# A minibinder on the strand and helix of a universal stress protein

The surface this binder covers is a β-strand with a helix lying beside it and a loop leading into that helix. The strand offers backbone groups for hydrogen bonding, while the helix mixes small nonpolar side chains with charged and polar ones. It belongs to a nucleotide-binding universal stress protein of the UspA family, from Lentzea.

Target sequence: MITPIGHTGTVVVGLDGSEAAQRAVRWAASEAARRKSSLRVVHAELPLPPDAPDLSGMARRALHEEALHWTEAAVEAALAVAPGLAVEVRVEVGSALRLLEEESETAALVVVGSRGLGGFAGLLLGSVAVGLSCHSRCPMVVVRGDDLVPDGPVVVGVNGSPENWHVLDRAFEEAGARGAELVAVHAWRPPLGTPGIAESVGIVWSELDVVRGAKVVQRLEACADRHPGVKVSTHVVHGSAAHRLVEFAHGAALLVVGARGTGGLTGMVLGSTSQAVLRHAPCPVLLVRPVLAEQVEHAAR

The starting minibinder, 70 residues long: SPRMRTVTVYARLRDKDGKEIDASAAAEAPVGELITLEWIKKHMHAQNPDEVPNPDDWLWFPESTTYEPN

Backbone model:
Amino acid sequence: MITPIGHTGTVVVGLDGSEAAQRAVRWAASEAARRKSSLRVVHAELPLPPDAPDLSGMARRALHEEALHWTEAAVEAALAVAPGLAVEVRVEVGSALRLLEEESETAALVVVGSRGLGGFAGLLLGSVAVGLSCHSRCPMVVVRGDDLVPDGPVVVGVNGSPENWHVLDRAFEEAGARGAELVAVHAWRPPLGTPGIAESVGIVWSELDVVRGAKVVQRLEACADRHPGVKVSTHVVHGSAAHRLVEFAHGAALLVVGARGTGGLTGMVLGSTSQAVLRHAPCPVLLVRPVLAEQVEHAAR
Amino acid sequence: SPRMRTVTVYARLRDKDGKEIDASAAAEAPVGELITLEWIKKHMHAQNPDEVPNPDDWLWFPESTTYEPN
């Protein structure tokens, strides 16, 4: 099921006691308010170890009271950002990943922080965010960056593949919903793979590379015609797609990337660009689910 | 009448001796029109005639091309 942007649908945010989760809650509250939808705060209580029995029930009660404390603080933080927001709470014992995957079956959007309570200072992406990037049934946002710029542009990576068109359409919709500009980035590299060799024998960055970039832009401009209210700038740049996208994401409100289907019923695979972006982007990252090939062909028309 | 957009190109150029310069040019072009290396060379020469008097004497390394609506 594909949920259109701007329709009423619950925004779900995963919560633990981490600072990353707190930032994710505030972002999700603002997003739900913009969508005129509700926010659901979801927390998974830690299951008790089987080899440490809880004879009086004190450990279970303590974990539950901690969960209430964190969810009450999260509701307070959400309402501080969006005072009229309808906020729901779900607390269950179990795996955070499993609970959020379950929520993603009906949510319009699932939001998580980049790290959880168990994260190390050097860890760029927590295990829940990694797991959801593979298993979420709806679009997901990983809230990243220290200095959010909610009025900034939406940035999207463009590679010209058929799978990329639905990601581009989603980015146009996100920009339109926010009244934001869209910044489309196409990164390219020389065809020989060893630039020093090409340069030493006098082979220029070929006319083919220039023409290929221009053809990607031509197709993007055709897509822009379907979204006439969105101001878009397109940047064809030399270099690594991941590196360039991270550069353009500074000051952005949102960076949009896609995932590829595995050909199976439930899984998806991130390419190296999307993996790097989820780990390194200085702004929130929206991961868009793959669509059926037939749907991609219709969108590319 | 076609809609126009501003195309800005930044390129690094290298002569036969290995000396490098940076050059840029900006011009309007119709939306949908393909921007070719010949288009780039033409506008780079026209806007940087002292630096790029003969565009074909250089190796061209386009670094970025930006398309902005008018």

Every structure and outcome here comes from computation, with no experiment behind it.

In the starting model, the binder's third strand runs along the target's strand. Binder Glu63, Thr65 and Tyr67 form backbone hydrogen bonds with target His238, Val236 and Thr234, respectively. A binder loop carrying Val31, Gly32 and Leu34 rests on the target helix, and binder Arg5 and Arg14 form salt bridges with target Glu221 and Glu199.

Each trial makes substitutions in the best design so far, called the reference, and is judged against it.

## The third strand and the loop over the helix

Trial 1 makes Ile35Gln, Pro62Lys and Glu63Ser, and the binder ends up with worse predicted binding. Binder position 35, in the loop, only grazes target Val210 and Ala214 with either side chain. In the third strand, Lys62 gives up proline's light contact with target Trp188, Val210 and His238, and Ser63 lacks the backbone hydrogen bond that Glu63 makes to His238. Serine has the same backbone groups as glutamate, so the loss suggests that this part of the strand shifts. The starting design remains the reference.

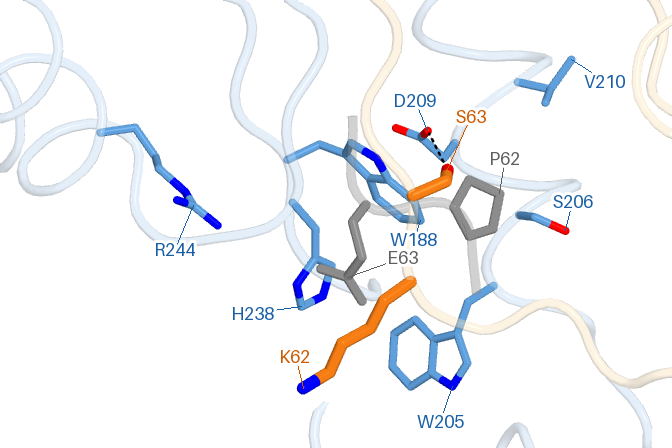
Glu63Ser and Pro62Lys near target Trp188, Val210 and His238, with old side chains in gray, new ones in orange and target residues in blue. These views use one predicted model apiece and draw its polar contacts as dashes; the description keeps to bonds found in a majority of the models.

Trial 2 brings Leu34Phe, Leu37Met and Ser64Asp, and predicted affinity worsens sharply. In the reference, binder Leu34 lies against Ala214, Lys215 and Gln218 of the target helix, Leu37 meets target Glu207, and Ser64 sits against target Val237. The variant cannot be placed reliably on the target, so there are no new contacts to read. A bulky ring against the helix or a charge beside a valine could each be costly.

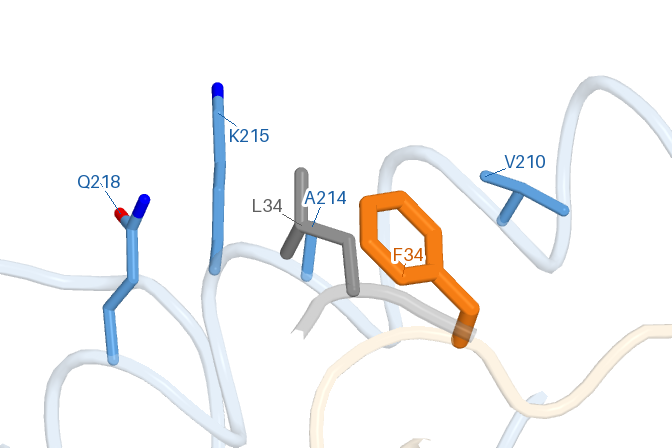
Leu34Phe beside target Ala214, Lys215 and Gln218.

In trial 3, Glu63Asp with Thr66Ile is expected to impair binding severely. Aspartate keeps the charge at binder position 63 but is less comfortable in a β-strand, which might disturb the backbone pairing with target His238. Isoleucine removes the hydroxyl of Thr66, a residue that both touches and hydrogen bonds to target His235. With no dependable model of the complex, neither substitution can be singled out.

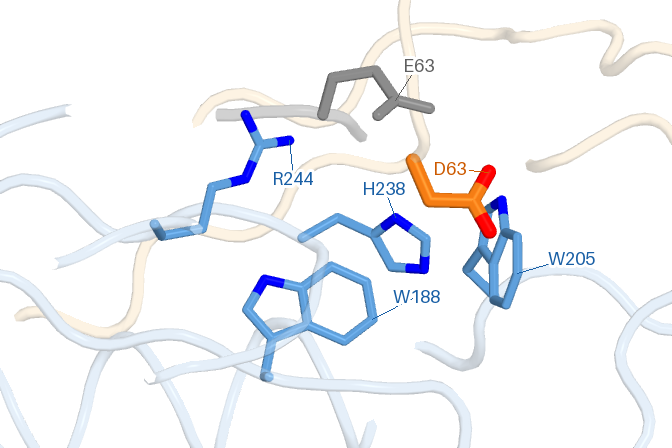
Glu63Asp near target Trp188, His238 and Arg244, with the variant laid onto the reference's pose.

When trial 4 puts Arg5Val and Tyr67Phe into the binder, computed affinity falls steeply. Valine cannot replace Arg5's salt bridge to target Glu221. Phenylalanine keeps the ring of Tyr67, which lies against target Val217 and Thr234, but drops its hydroxyl. Losing the charge pair is a plausible cause, though the variant's position is too uncertain to confirm it.

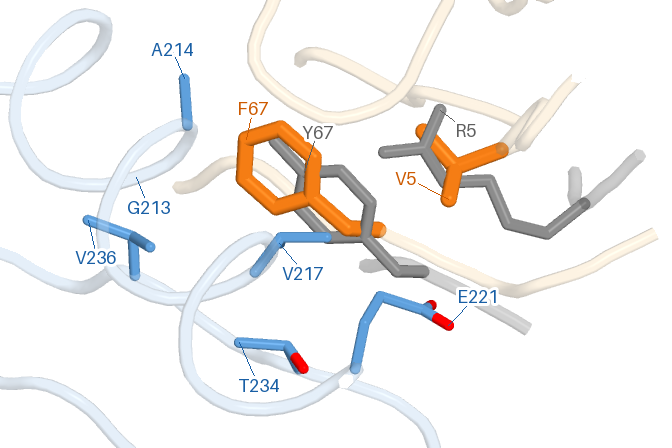
Tyr67Phe and Arg5Val with target Val217, Glu221 and Thr234.

Trial 5's combination of Leu34Phe, Leu59Ile and Trp60Arg strongly disfavors binding in the model, and no clear bound arrangement emerges. In the reference, binder Leu59 only brushes target Glu199, and Trp60 has no stable partner on the target. Suspicion therefore falls on Leu34, whose place on the helix may not fit a rigid ring. Still, both trials with Phe34 include other changes.

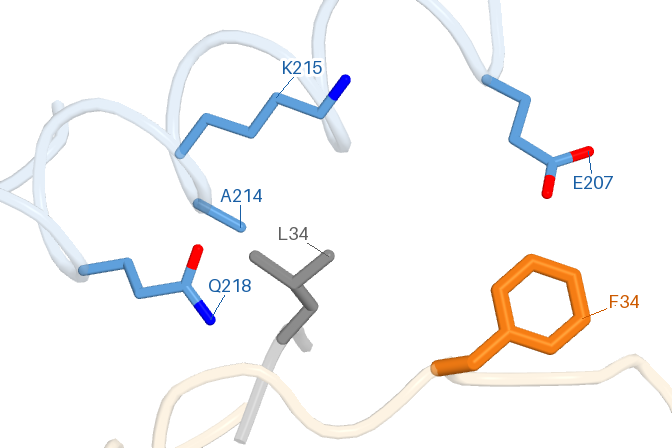
Leu34Phe overlaid on the reference's pose, next to target Ala214, Lys215 and Gln218.

Following Leu34Ile and Thr36Asp in trial 6, the binder is predicted to hold the target far less tightly. Isoleucine matches leucine in size but branches closer to the backbone, which could spoil the fit against the target helix. Aspartate puts a charge where binder Thr36 skims the nonpolar target Val210. Both explanations are inferences, since the variant has no trustworthy placement.

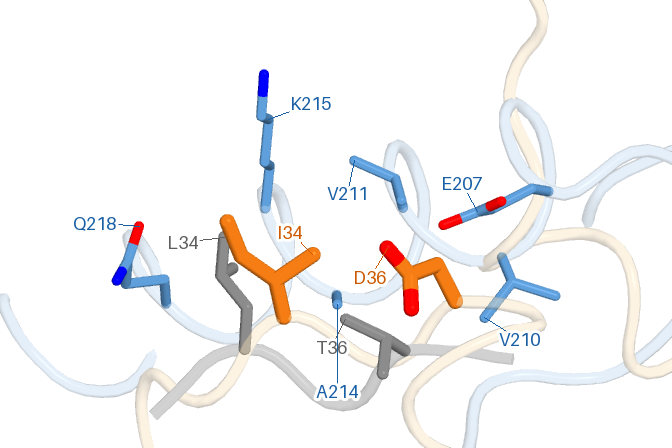
Leu34Ile and Thr36Asp on the reference's pose, with target Val210, Ala214 and Gln218.

## Along the paired strands

As for trial 7, with Ile35Leu and Phe61His, modelled binding ends up much worse. Binder Ile35 is marginal to the interface, whereas Phe61 presses against target Glu199 and Trp205. A smaller, more polar histidine may be a poorer partner for that tryptophan, but the complex is too poorly defined to show it.

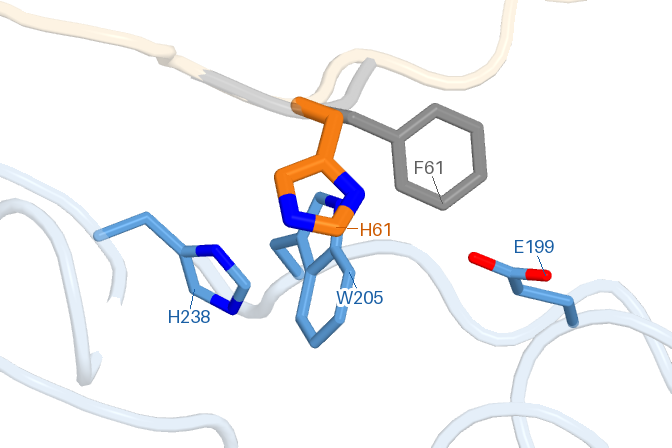
Phe61His superimposed on the reference's pose, near target Glu199, Trp205 and His238.

Trial 8 introduces Ser64Asn, Thr66Glu and Tyr67Arg, and predicted affinity is greatly reduced. The original binder residues cover target Val237, His235, Thr234 and Val217, and the variant finds no convincing position there. Replacing an aromatic ring with a charged side chain beside Val217 looks unfavorable, although so broad a change to the strand leaves the cause open.

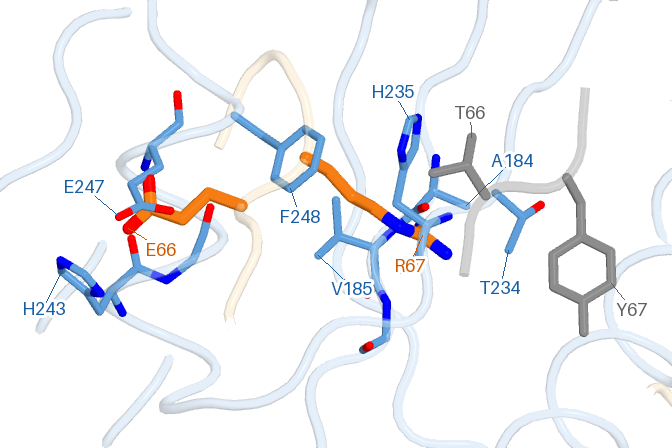
Tyr67Arg and Thr66Glu laid onto the reference's pose, with target Thr234, His235 and Phe248.

In trial 9, Trp60Phe, Glu63Asp and Pro69Glu are expected to weaken binding greatly. Again the bound structure is unresolved. Binder Pro69 normally rests against target Lys231 and Val232, while Trp60 makes no lasting contact. Asp63 has now appeared in two large losses, which fits the idea that it unsettles the strand opposite target His238 without proving it.

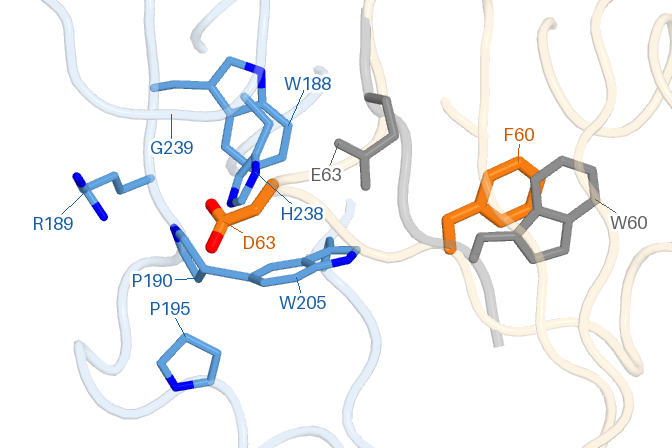
Glu63Asp and Trp60Phe on the reference's pose, near target Trp188, Trp205 and His238.

Put Pro62Ile and Thr65Ile into the binder, as trial 10 does, and computed affinity rises. The contacts change too little to explain it. Ile62 lightly touches target Ser206, Val210 and His238, and Ile65 keeps the backbone hydrogen bond to target Val236. General chemistry offers a possibility: proline lacks a backbone NH and interrupts regular strand geometry, whereas isoleucine favors strands and adds nonpolar surface near the target's valines. Both substitutions are carried forward in the new reference.

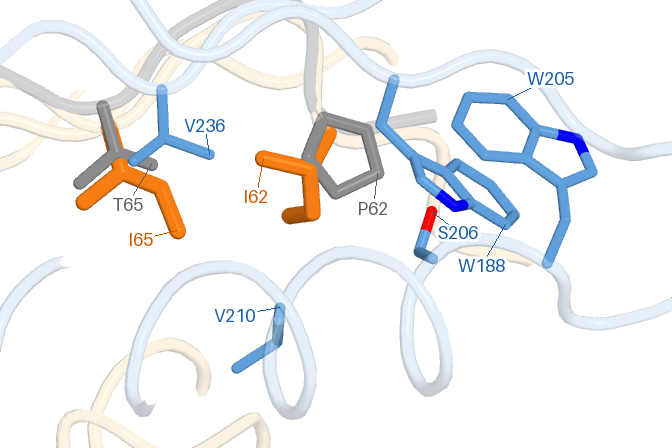
Pro62Ile and Thr65Ile with target Trp205, Val210 and Val236.

In trial 11, Ser64Glu and Thr66Ile together have a roughly neutral influence on predicted binding. Binder Ile66 still lies against target His235 but cannot make threonine's hydrogen bond. Glu64 now bonds to that histidine while staying against target Val237, and binder Phe61 picks up contact with target Gly202. The hydrogen bond has in effect moved along the strand, so gain and loss may cancel. Ile66 is evidently tolerable in this setting, but the pair is not adopted here.

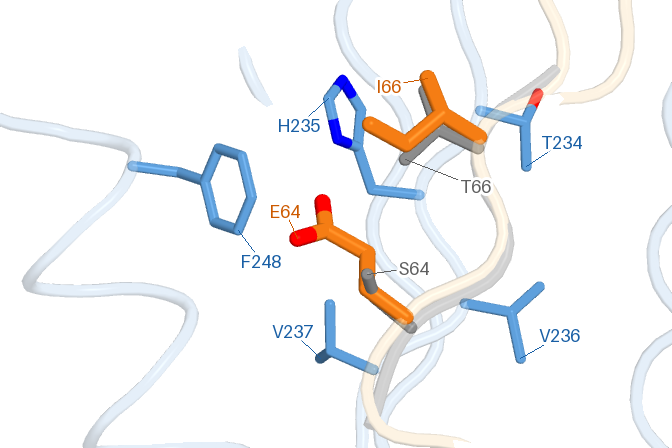
Ser64Glu and Thr66Ile beside target His235, Val237 and Phe248.

## The ends of the third strand

Following Ala25Phe, Ile35Val and Pro69Leu in trial 12, the binder is predicted to grip the target more tightly. Binder position 25 has no steady contact before or after, and Val35 stays at the fringe of target Val210 and Ala214. The visible change is at position 69, where leucine forms a backbone hydrogen bond with target Val232 and trades contact with Lys231 for Glu221. Leucine has the NH that proline lacks, which plausibly lets the strand pairing extend.

Elsewhere, binder Arg5 settles against target Glu221, Gly32 loses its hydrogen bond to that residue, and Arg14 and Phe61 lose their contacts with target Glu199. Leu69 is the likeliest contributor, though it is not tested alone. All three substitutions enter the reference.

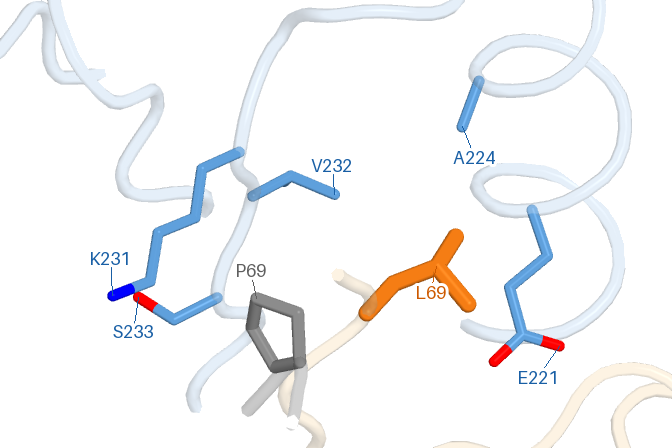
Pro69Leu near target Glu221, Lys231 and Val232.

Trial 13 combines Trp60Tyr, Ser64Glu and Thr66Ile, and the binder ends up binding better in the model. In the current reference, binder Trp60 pairs its backbone with target Trp205, and Tyr60 preserves that bond. Where Ser64 now only skims the target strand, Glu64 lies against His235 and Val237 and hydrogen bonds to the histidine. Ile66 again keeps its contact with His235 while giving up a hydrogen bond. Binder Gly32 regains its bond to target Glu221, while packing is lost between Arg5 and target Glu221 and between Ile65 and target Val210.

The same pair at 64 and 66 is about neutral in trial 11, so the gain could come from Tyr60, from the background changed in trial 12, or from both. This variant becomes the reference.

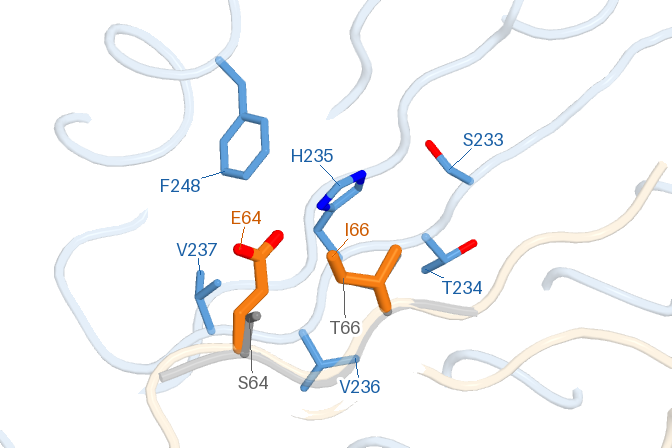
Ser64Glu and Thr66Ile along target Thr234, His235 and Val237.

## Against the target helix

Trial 14 makes Gly32Asn, Val35Arg and Leu59Ile, and predicted affinity drops a long way. The backbone of binder Gly32 hydrogen bonds to target Gln218 and Glu221, whereas Asn32 merely brushes Gln218. Glycine allows tight turns and close approaches, so a side chain here may displace the loop. Arg35 hardly engages the helix, and Ile59 stays against target Val204, as Leu59 does in the reference.

The changes spread: binder Leu34 and Leu69 lose their packing against target Gln218 and Val232, respectively, and Tyr60 loses its backbone bond to target Trp205. New contacts from binder Arg5 to target Glu221 and from Val31 to target Gln218 apparently do not compensate. The reference stands.

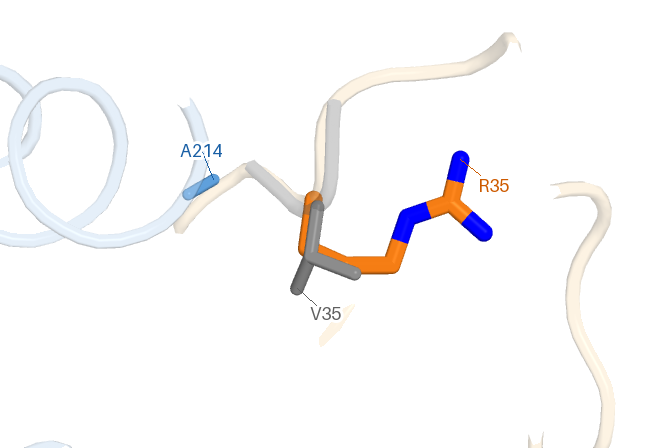
Val35Arg beside target Ala214.

In trial 15, Leu34Ile, Glu38Gln and Tyr67Val are expected to impair binding heavily. Gln38 removes a negative charge close to target Glu207, which ought to help in principle. But binder Ile34 only grazes target Ala214, where leucine spans Ala214, Lys215 and Gln218. Val67 keeps the backbone bond to target Thr234 and contact with Val217, yet no longer reaches Val236.

Binder Gly32 also loses its bonds to the helix, and Arg12 its bond to the backbone of target Val201, although Arg14 and Phe61 return to target Glu199. The shorter reach at positions 34 and 67 probably outweighs any electrostatic relief. None of these substitutions is kept.

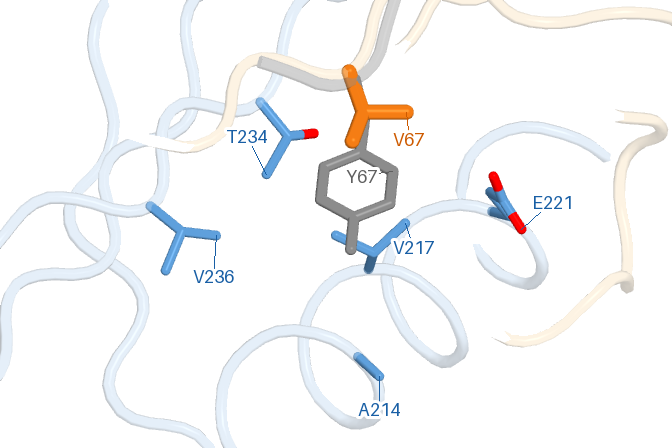
Tyr67Val among target Val217, Thr234 and Val236.

## The whole interface

The best design is the one from trial 13, with far better predicted binding than the start. It carries Ala25Phe, Ile35Val, Trp60Tyr, Pro62Ile, Ser64Glu, Thr65Ile, Thr66Ile and Pro69Leu.

Final sequence: SPRMRTVTVYARLRDKDGKEIDASFAAEAPVGELVTLEWIKKHMHAQNPDEVPNPDDWLYFIEEIIYELN

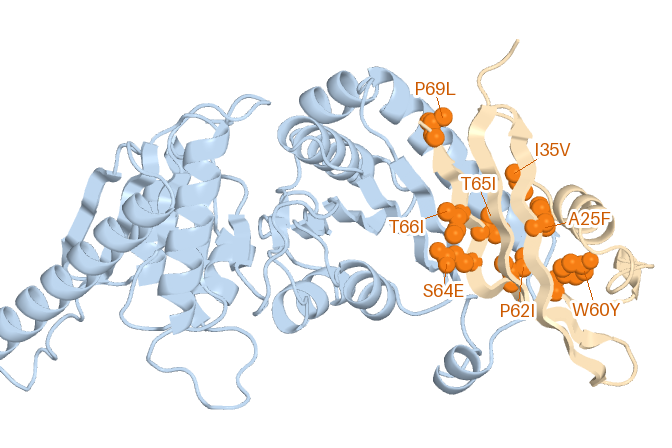
The whole final complex, with the target in pale blue, the binder in pale orange and side chains that differ from the start as orange spheres.

The predictions favor a long binder strand whose backbone is free to pair, with positions 60 and 62 bonding to target Trp205 and positions 65, 67 and 69 to target Val236, Thr234 and Val232. Nonpolar side chains suit it: isoleucine at 62 and 65, leucine at 69, phenylalanine at 61 against the target loop, and tyrosine at 67 reaching target Val217 and Val236. Target His235 has a hydrogen-bond partner in every favored design, either binder Thr66 or Glu64.

On the helix side, the predictions favor keeping binder Gly32 for its backbone bonds, Leu34 against target Ala214, Lys215 and Gln218, and a positive Arg5 opposite target Glu221. They argue against proline at binder positions 62 and 69, aspartate at 63, a ring or β-branch at 34, and a small or charged residue at 67. Because every trial changes several residues at once, these preferences are best supported in the combinations tried.